The target was a candidate ThiS protein from Burkholderiales.

Target sequence: MIAITLNHERVPLEDGATLASLIASLPEAPAALATAVNGDFVPRARRPEVVLRDGDAVMTFEPITGG

Starting minibinder sequence: GESDQQRMERVARRAVERLAERFPEYNLKYGNLEDFIVEVDADGDIWSFFFKYRGKMFGFTINPKGKSEDELVRRVAAAAIRKFAALLQ

Predicted starting complex, target first:
Amino acid sequence: MIAITLNHERVPLEDGATLASLIASLPEAPAALATAVNGDFVPRARRPEVVLRDGDAVMTFEPITGG
Amino acid sequence: GESDQQRMERVARRAVERLAERFPEYNLKYGNLEDFIVEVDADGDIWSFFFKYRGKMFGFTINPKGKSEDELVRRVAAAAIRKFAALLQ
């Protein structure tokens, strides 16, 4: 069991959790969501390669659909 | 032709100019690496804009399809201004 922050909130995860599995677990996450880990942007195709570690800071960035 | 990366960077540069005009006391410049970083990436059919100011981050995505460069700059600048203002409280 590890703990990361997602948009500044502490989230417990199983060992071996990836950025892809975290994002897939979010209800109603838009497909055009962008993510960063520890301040580094991670493209959608690379998310399965990123194994999250205890203390990682994950940020999400949503589409600007309005104005 | 121009690459997607070149187009994205021009949009980002123009949007940062508007952000800097709105907040002149913060000396915001595209390519300023001390206190302000801007990164742009194409990710399939979306563009991702990532900003870091003094260790704090904000960002957003936009689908560029069907939008002129001027419209993209306007939308990106407006979003960046709103999020930077929120970061300042």

Every structure and binding outcome described here was computed, and none was measured.

## Positions 41, 57 and 61

Glutamate in place of the binder's Asp41, with serines in place of Met57 and Thr61, was predicted to be very harmful. Asp41 had rested against target Phe41, and Met57 against target Gly39. Thr61, on the binder's third strand, had touched target Ala34, hydrogen-bonded to the backbone of Ala32, and paired backbones with Glu62 and Ile64. The mutant could not be placed reliably on the target, and no single edit could be blamed.

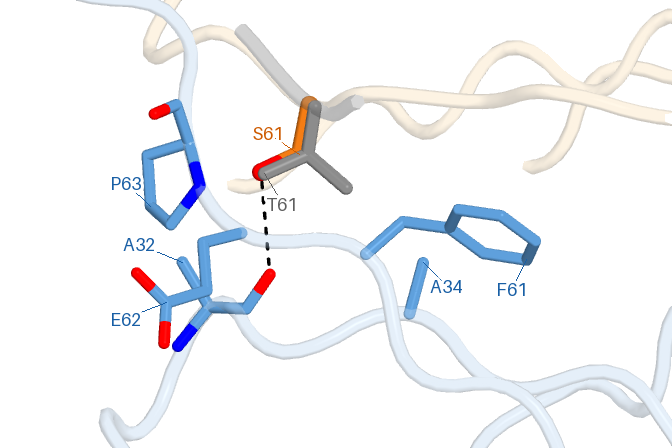
Serine (orange) in place of binder Thr61 (gray), with target Ala32, Ala34 and Glu62 in blue. The close-ups each come from a single predicted structure, whose polar contacts are dashed; the text goes by what most predictions agree on, which may be fewer bonds.

## Isoleucine at 60

With isoleucine in place of the binder's Phe60, the mutant was expected to be a much weaker binder than the starting design. This third-strand ring had lain against target Ile64, and without it no dependable complex emerged. A smaller, branched side chain may have filled that space poorly.

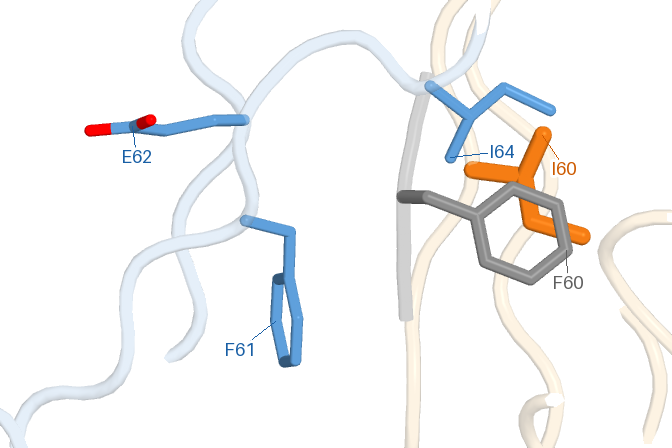
Isoleucine in place of binder Phe60, with target Phe61, Glu62 and Ile64.

## Proline at 43

Proline in place of Asp43, in a binder loop, was predicted to be helpful, and this mutant became the running best. Proline kept contact and a backbone hydrogen bond with target Arg44, although the salt bridges from binder Asp43 and Asp45 to that arginine disappeared. In exchange, binder Asp41 reached target Pro43 and the backbone of Arg44, while binder Glu39 met target Phe41. Proline's rigidity perhaps seated the adjoining strand better.

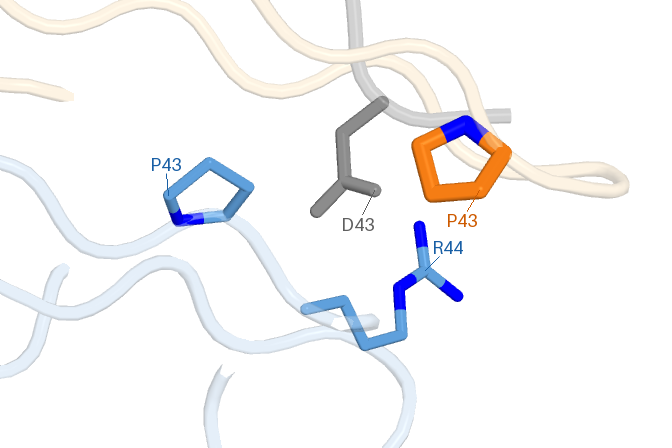
Proline in place of binder Asp43, with the target's Pro43 and Arg44.

## Phenylalanine at 59

Phenylalanine in place of the binder's Gly59 was predicted to be very harmful. This third-strand glycine had only grazed target Phe61, and the mutant had no convincing binding mode. There was probably no room for a ring.

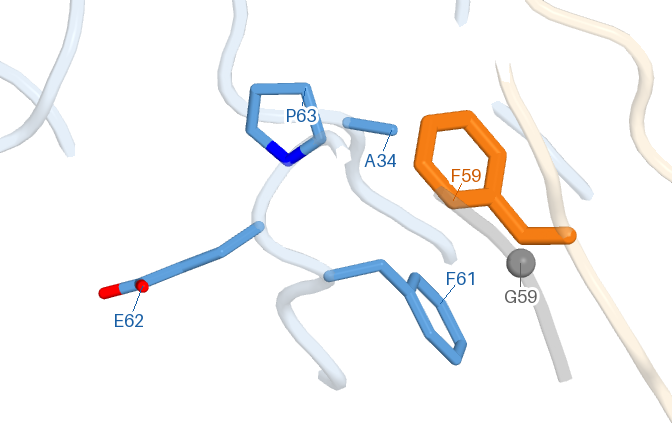
Phenylalanine in place of binder Gly59, with target Ala34, Phe61, Glu62 and Pro63.

## Leucine at 60

Leucine in place of the binder's Phe60 was expected to give a far weaker binder. Where phenylalanine had met target Ile64, leucine left the whole arrangement uncertain, as isoleucine had. Hydrophobicity alone seemed insufficient, so the ring's size or flatness may have mattered.

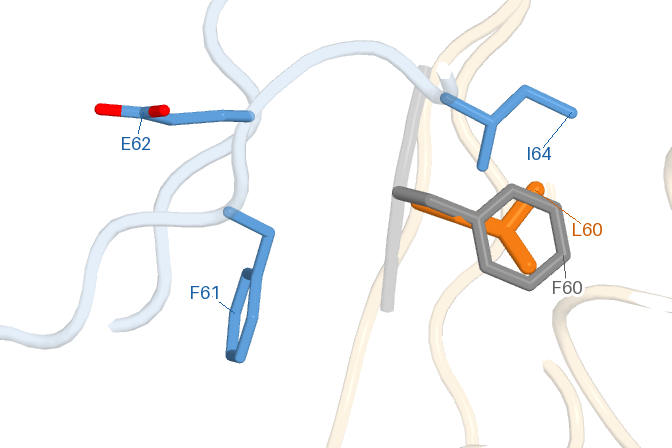
Leucine in place of binder Phe60, with target Phe61, Glu62 and Ile64.

## Positions 1, 43 and 74

Proline in place of the binder's Gly1, aspartate in place of Pro43 and glutamate in place of Arg74 were together predicted to be harmful. Positions 1 and 74 had no persistent target contact before or after. The salt bridges to target Arg44 returned, while binder Glu39 and Asp41 lost their recent gains. This mirrored the earlier single edit at 43, making the reversal the likeliest cause.

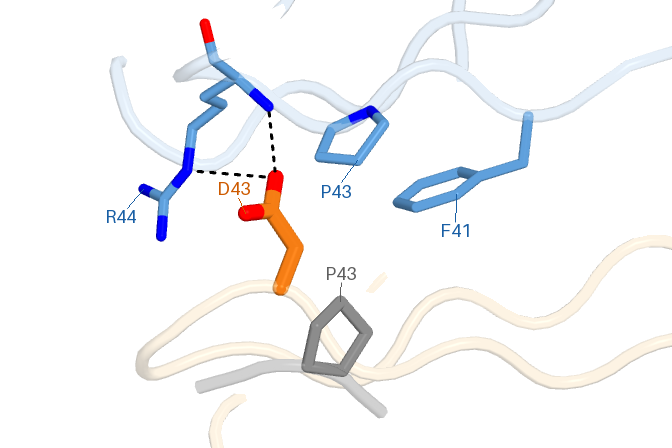
Aspartate in place of binder Pro43, with the old binder overlaid on the new pose beside target Phe41, Pro43 and Arg44.

## Phenylalanine at 39

Phenylalanine in place of Glu39, on the binder's first strand, was predicted to be very harmful. Glutamate had leaned on target Phe41, but the mutant found no trustworthy placement. Neighboring rings can stack, yet this one may have been too bulky.

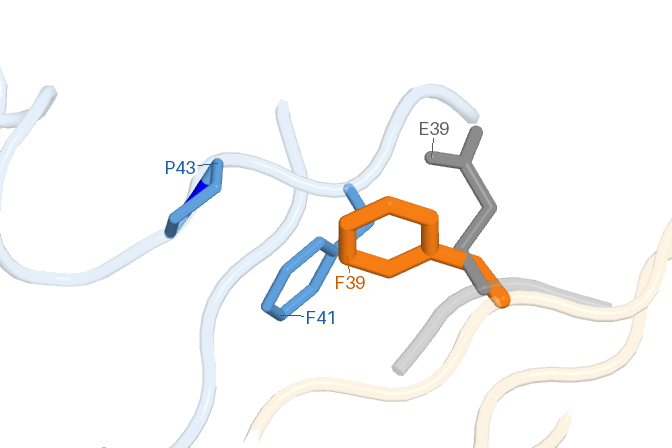
Phenylalanine in place of binder Glu39, with target Phe41 and Pro43.

## Lysine at 61

Lysine in place of the binder's Thr61 was expected to make a much weaker binder. Threonine had nestled against target Ala32, Leu33 and Ala34, hydrogen-bonding to the backbone there. With lysine the complex became uncertain, probably because a long, charged chain suited that snug site poorly.

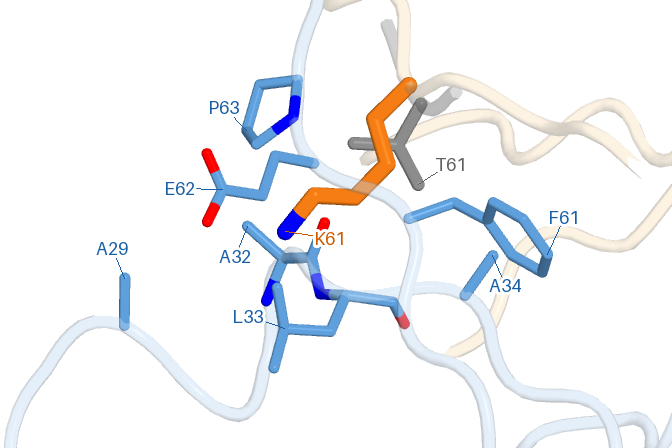
Lysine in place of binder Thr61, overlaid on the earlier design's pose with target Ala32, Leu33 and Ala34.

## Phenylalanine at 63

Phenylalanine in place of the binder's Asn63 was predicted to be helpful and joined the running best. Asparagine had made no lasting target contact from its loop. Phenylalanine settled against target Ala32, Pro63 and Gly67, and its backbone hydrogen-bonded to that of Gly67. The ring plausibly covered a nonpolar patch and helped secure the target's tail.

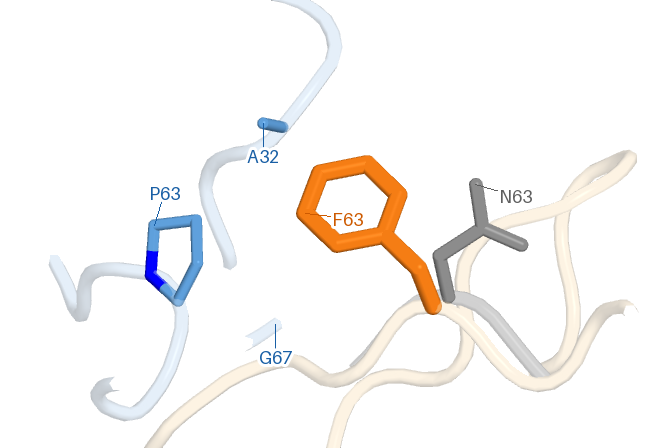
Phenylalanine in place of binder Asn63, with target Ala32, Pro63 and Gly67.

## Glutamate at 79

Glutamate in place of Ala79, on the binder's second helix, was predicted to be harmless but brought no gain and was not kept. Both residues touched target Ile64, so the added charge may have pointed toward solvent.

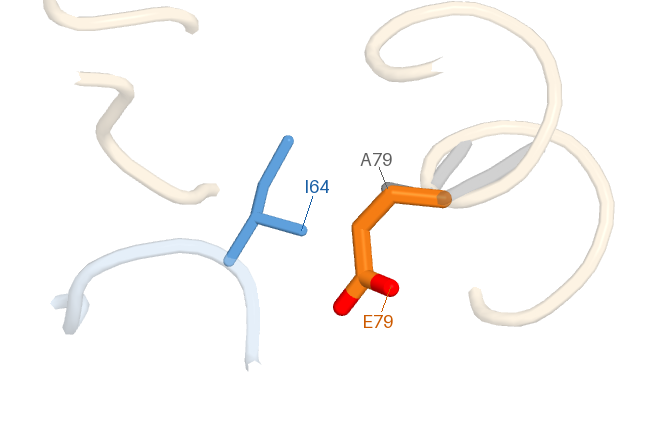
Glutamate in place of binder Ala79, with target Ile64.

## Arginine at 52

With arginine in place of Lys52, on the binder's second strand, a weaker binder was expected. Both formed a salt bridge with target Asp40 and a hydrogen bond to the backbone of Gly39, so local contacts did not explain the drop. Farther away, binder Phe63 lost its backbone bond to target Gly67.

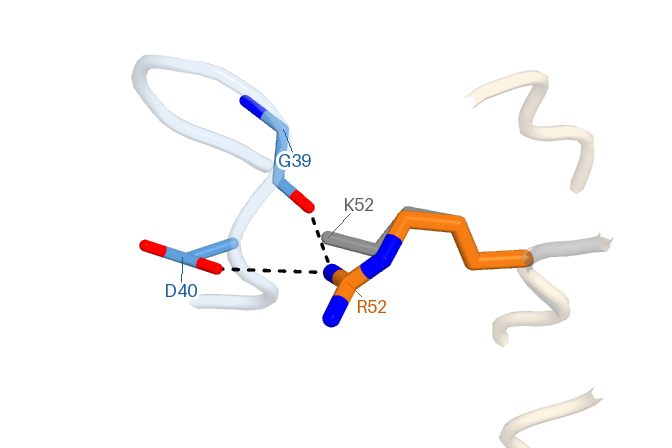
Arginine in place of binder Lys52, with target Gly39 and Asp40.

## Alanine at 59

Alanine in place of the binder's Gly59 was predicted to be very harmful. The methyl pressed on target Phe61, but binder Phe50 lost that ring, binder Thr61 lost target Leu33, and binder Phe63 lost its backbone bond to target Gly67. Together with the phenylalanine mutant at 59, this suggested that even a small side chain wedged the surfaces apart.

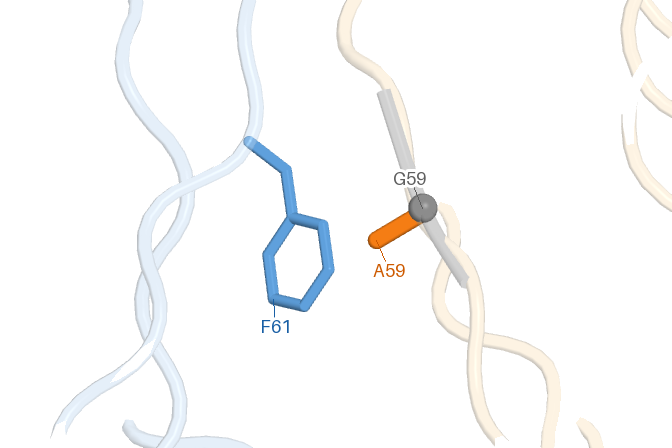
Alanine in place of binder Gly59, with target Phe61.

## Positions 62, 63 and 75

Threonine in place of the binder's Ile62, tyrosine in place of Phe63 and phenylalanine in place of Arg75 were expected to yield a weaker binder. Threonine still met target Ile64, though it is less hydrophobic than isoleucine. Tyrosine kept target Ala32 and Pro63 but released Gly67. Position 75, on the second helix, traded a hydrogen bond to the backbone of target Gly66 for a glancing contact with Ile64. Collectively, the edits may have loosened the target's tail.

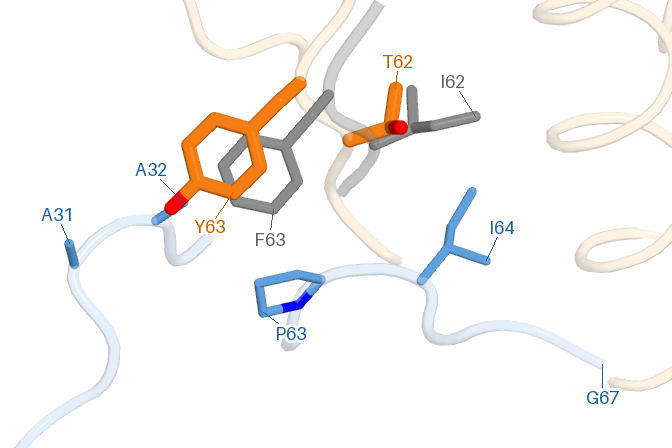
Tyrosine and threonine in place of binder Phe63 and Ile62, with target Ala32, Pro63, Ile64 and Gly67.

## Asparagine at 39

Asparagine in place of the binder's Glu39 was predicted to be harmful. Contact with target Phe41 persisted, leaving no obvious structural explanation.

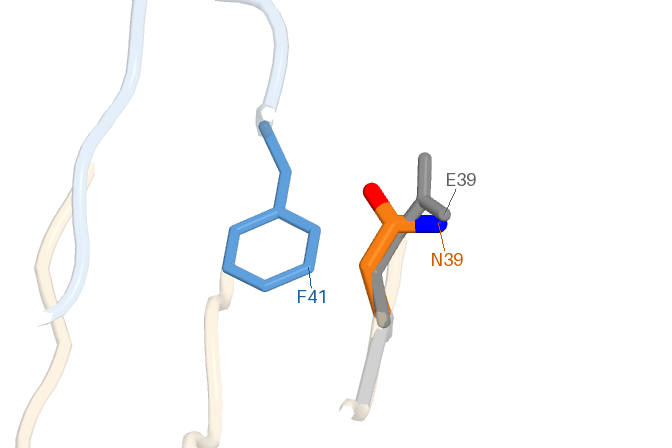
Asparagine in place of binder Glu39, with target Phe41.

## Alanine at 39

Alanine in place of the binder's Glu39 was expected to give a weaker binder. It too still touched target Phe41. Since phenylalanine, asparagine and alanine all fell short, glutamate's charge or flexible reach may have mattered.

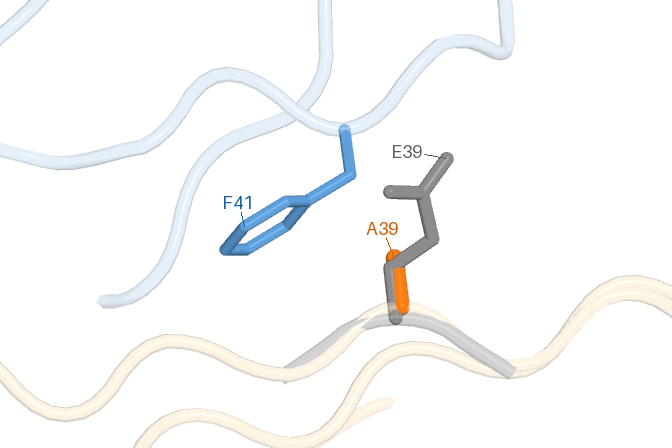
Alanine in place of binder Glu39, with target Phe41.

## Positions 46, 61 and 62

Phenylalanine in place of the binder's Ile46, isoleucine in place of Thr61 and leucine in place of Ile62 were jointly predicted to be very harmful. Phenylalanine kept target Ala32 and added Arg44, while leucine stayed against target Ile64. Isoleucine at 61 retained the backbone pairing and gained target Pro63, but lost the hydrogen bond to Ala32. Removing threonine's hydroxyl was a plausible cost, though this edit was not tested alone.

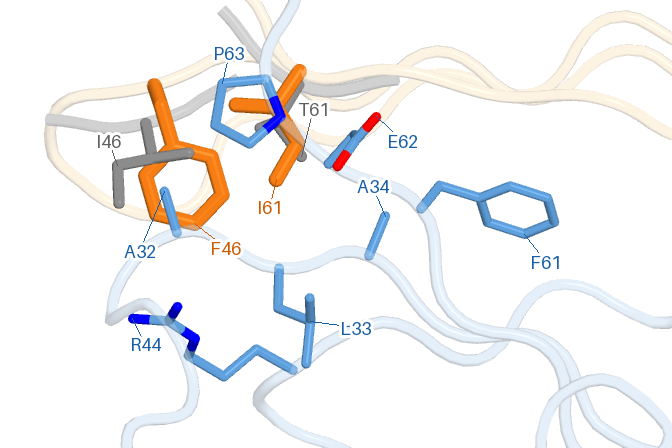
Isoleucine and phenylalanine in place of binder Thr61 and Ile46, with target Ala32, Leu33, Ala34, Arg44 and Pro63.

## Positions 46, 67 and 74

Tyrosine in place of the binder's Ile46, arginine in place of Lys67 and glutamate in place of Arg74 were together predicted to be helpful, and all were kept. Where isoleucine had touched only target Ala32, tyrosine also reached Leu33 and Arg44 and hydrogen-bonded to the Leu33 backbone. Lysine had brushed target Gly66 and Gly67, whereas arginine hydrogen-bonded to their backbones. Binder Ser48 gained target Ala34, and position 74 still made no lasting contact. Either of the loop edits, at 46 and 67, could have contributed by satisfying exposed backbone groups.

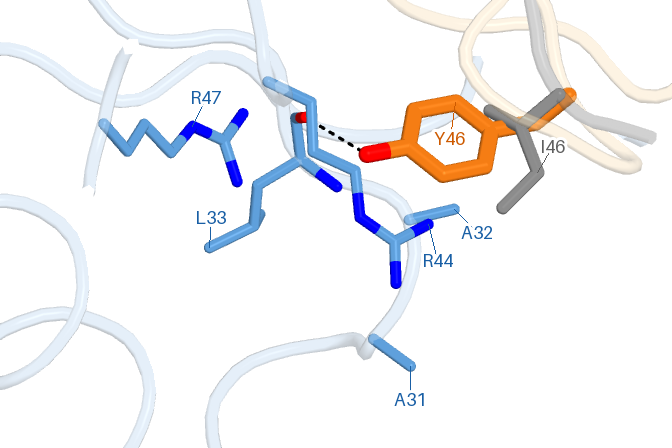
Tyrosine in place of binder Ile46, with target Ala32, Leu33 and Arg44.

## What the predictions favored

That mutant was the overall best, carrying Pro43, Tyr46, Phe63, Arg67 and Glu74, and was expected to be a far stronger binder than the start.

Final sequence: GESDQQRMERVARRAVERLAERFPEYNLKYGNLEDFIVEVDAPGDYWSFFFKYRGKMFGFTIFPKGRSEDELVERVAAAAIRKFAALLQ

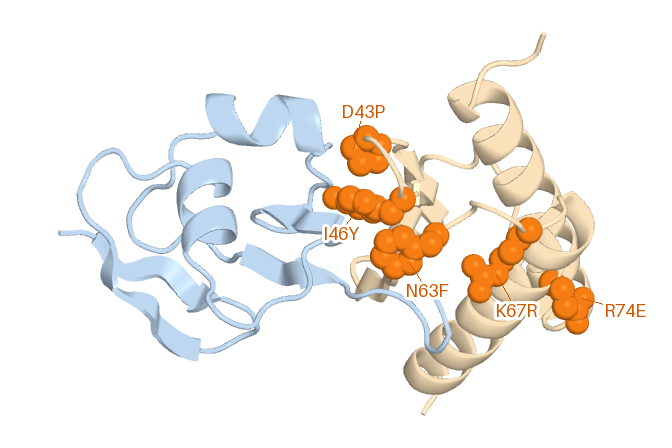
The final complex, with the target pale blue, the binder pale orange and side chains differing from the start as orange spheres.

The predictions favored a binder strand paired with the backbone of target Glu62 and Ile64, carrying glycine at 59 for close approach, phenylalanine at 60 and the small, hydrogen-bonding threonine at 61. Around it they preferred binder Glu39 against target Phe41, a rigid binder Pro43 beside target Arg44, binder Lys52 opposite target Asp40, and binder Phe63 over target Ala32 and Pro63. Hydrogen bonds to the target's backbone from binder Tyr46, Arg67 and Arg75 accompanied the best result, though none was tested alone.

They disfavored side chains at binder position 59, aliphatic replacements at 60, lysine at 61 and departures from Glu39. Neither extra contact nor extra salt bridges guaranteed better predicted binding.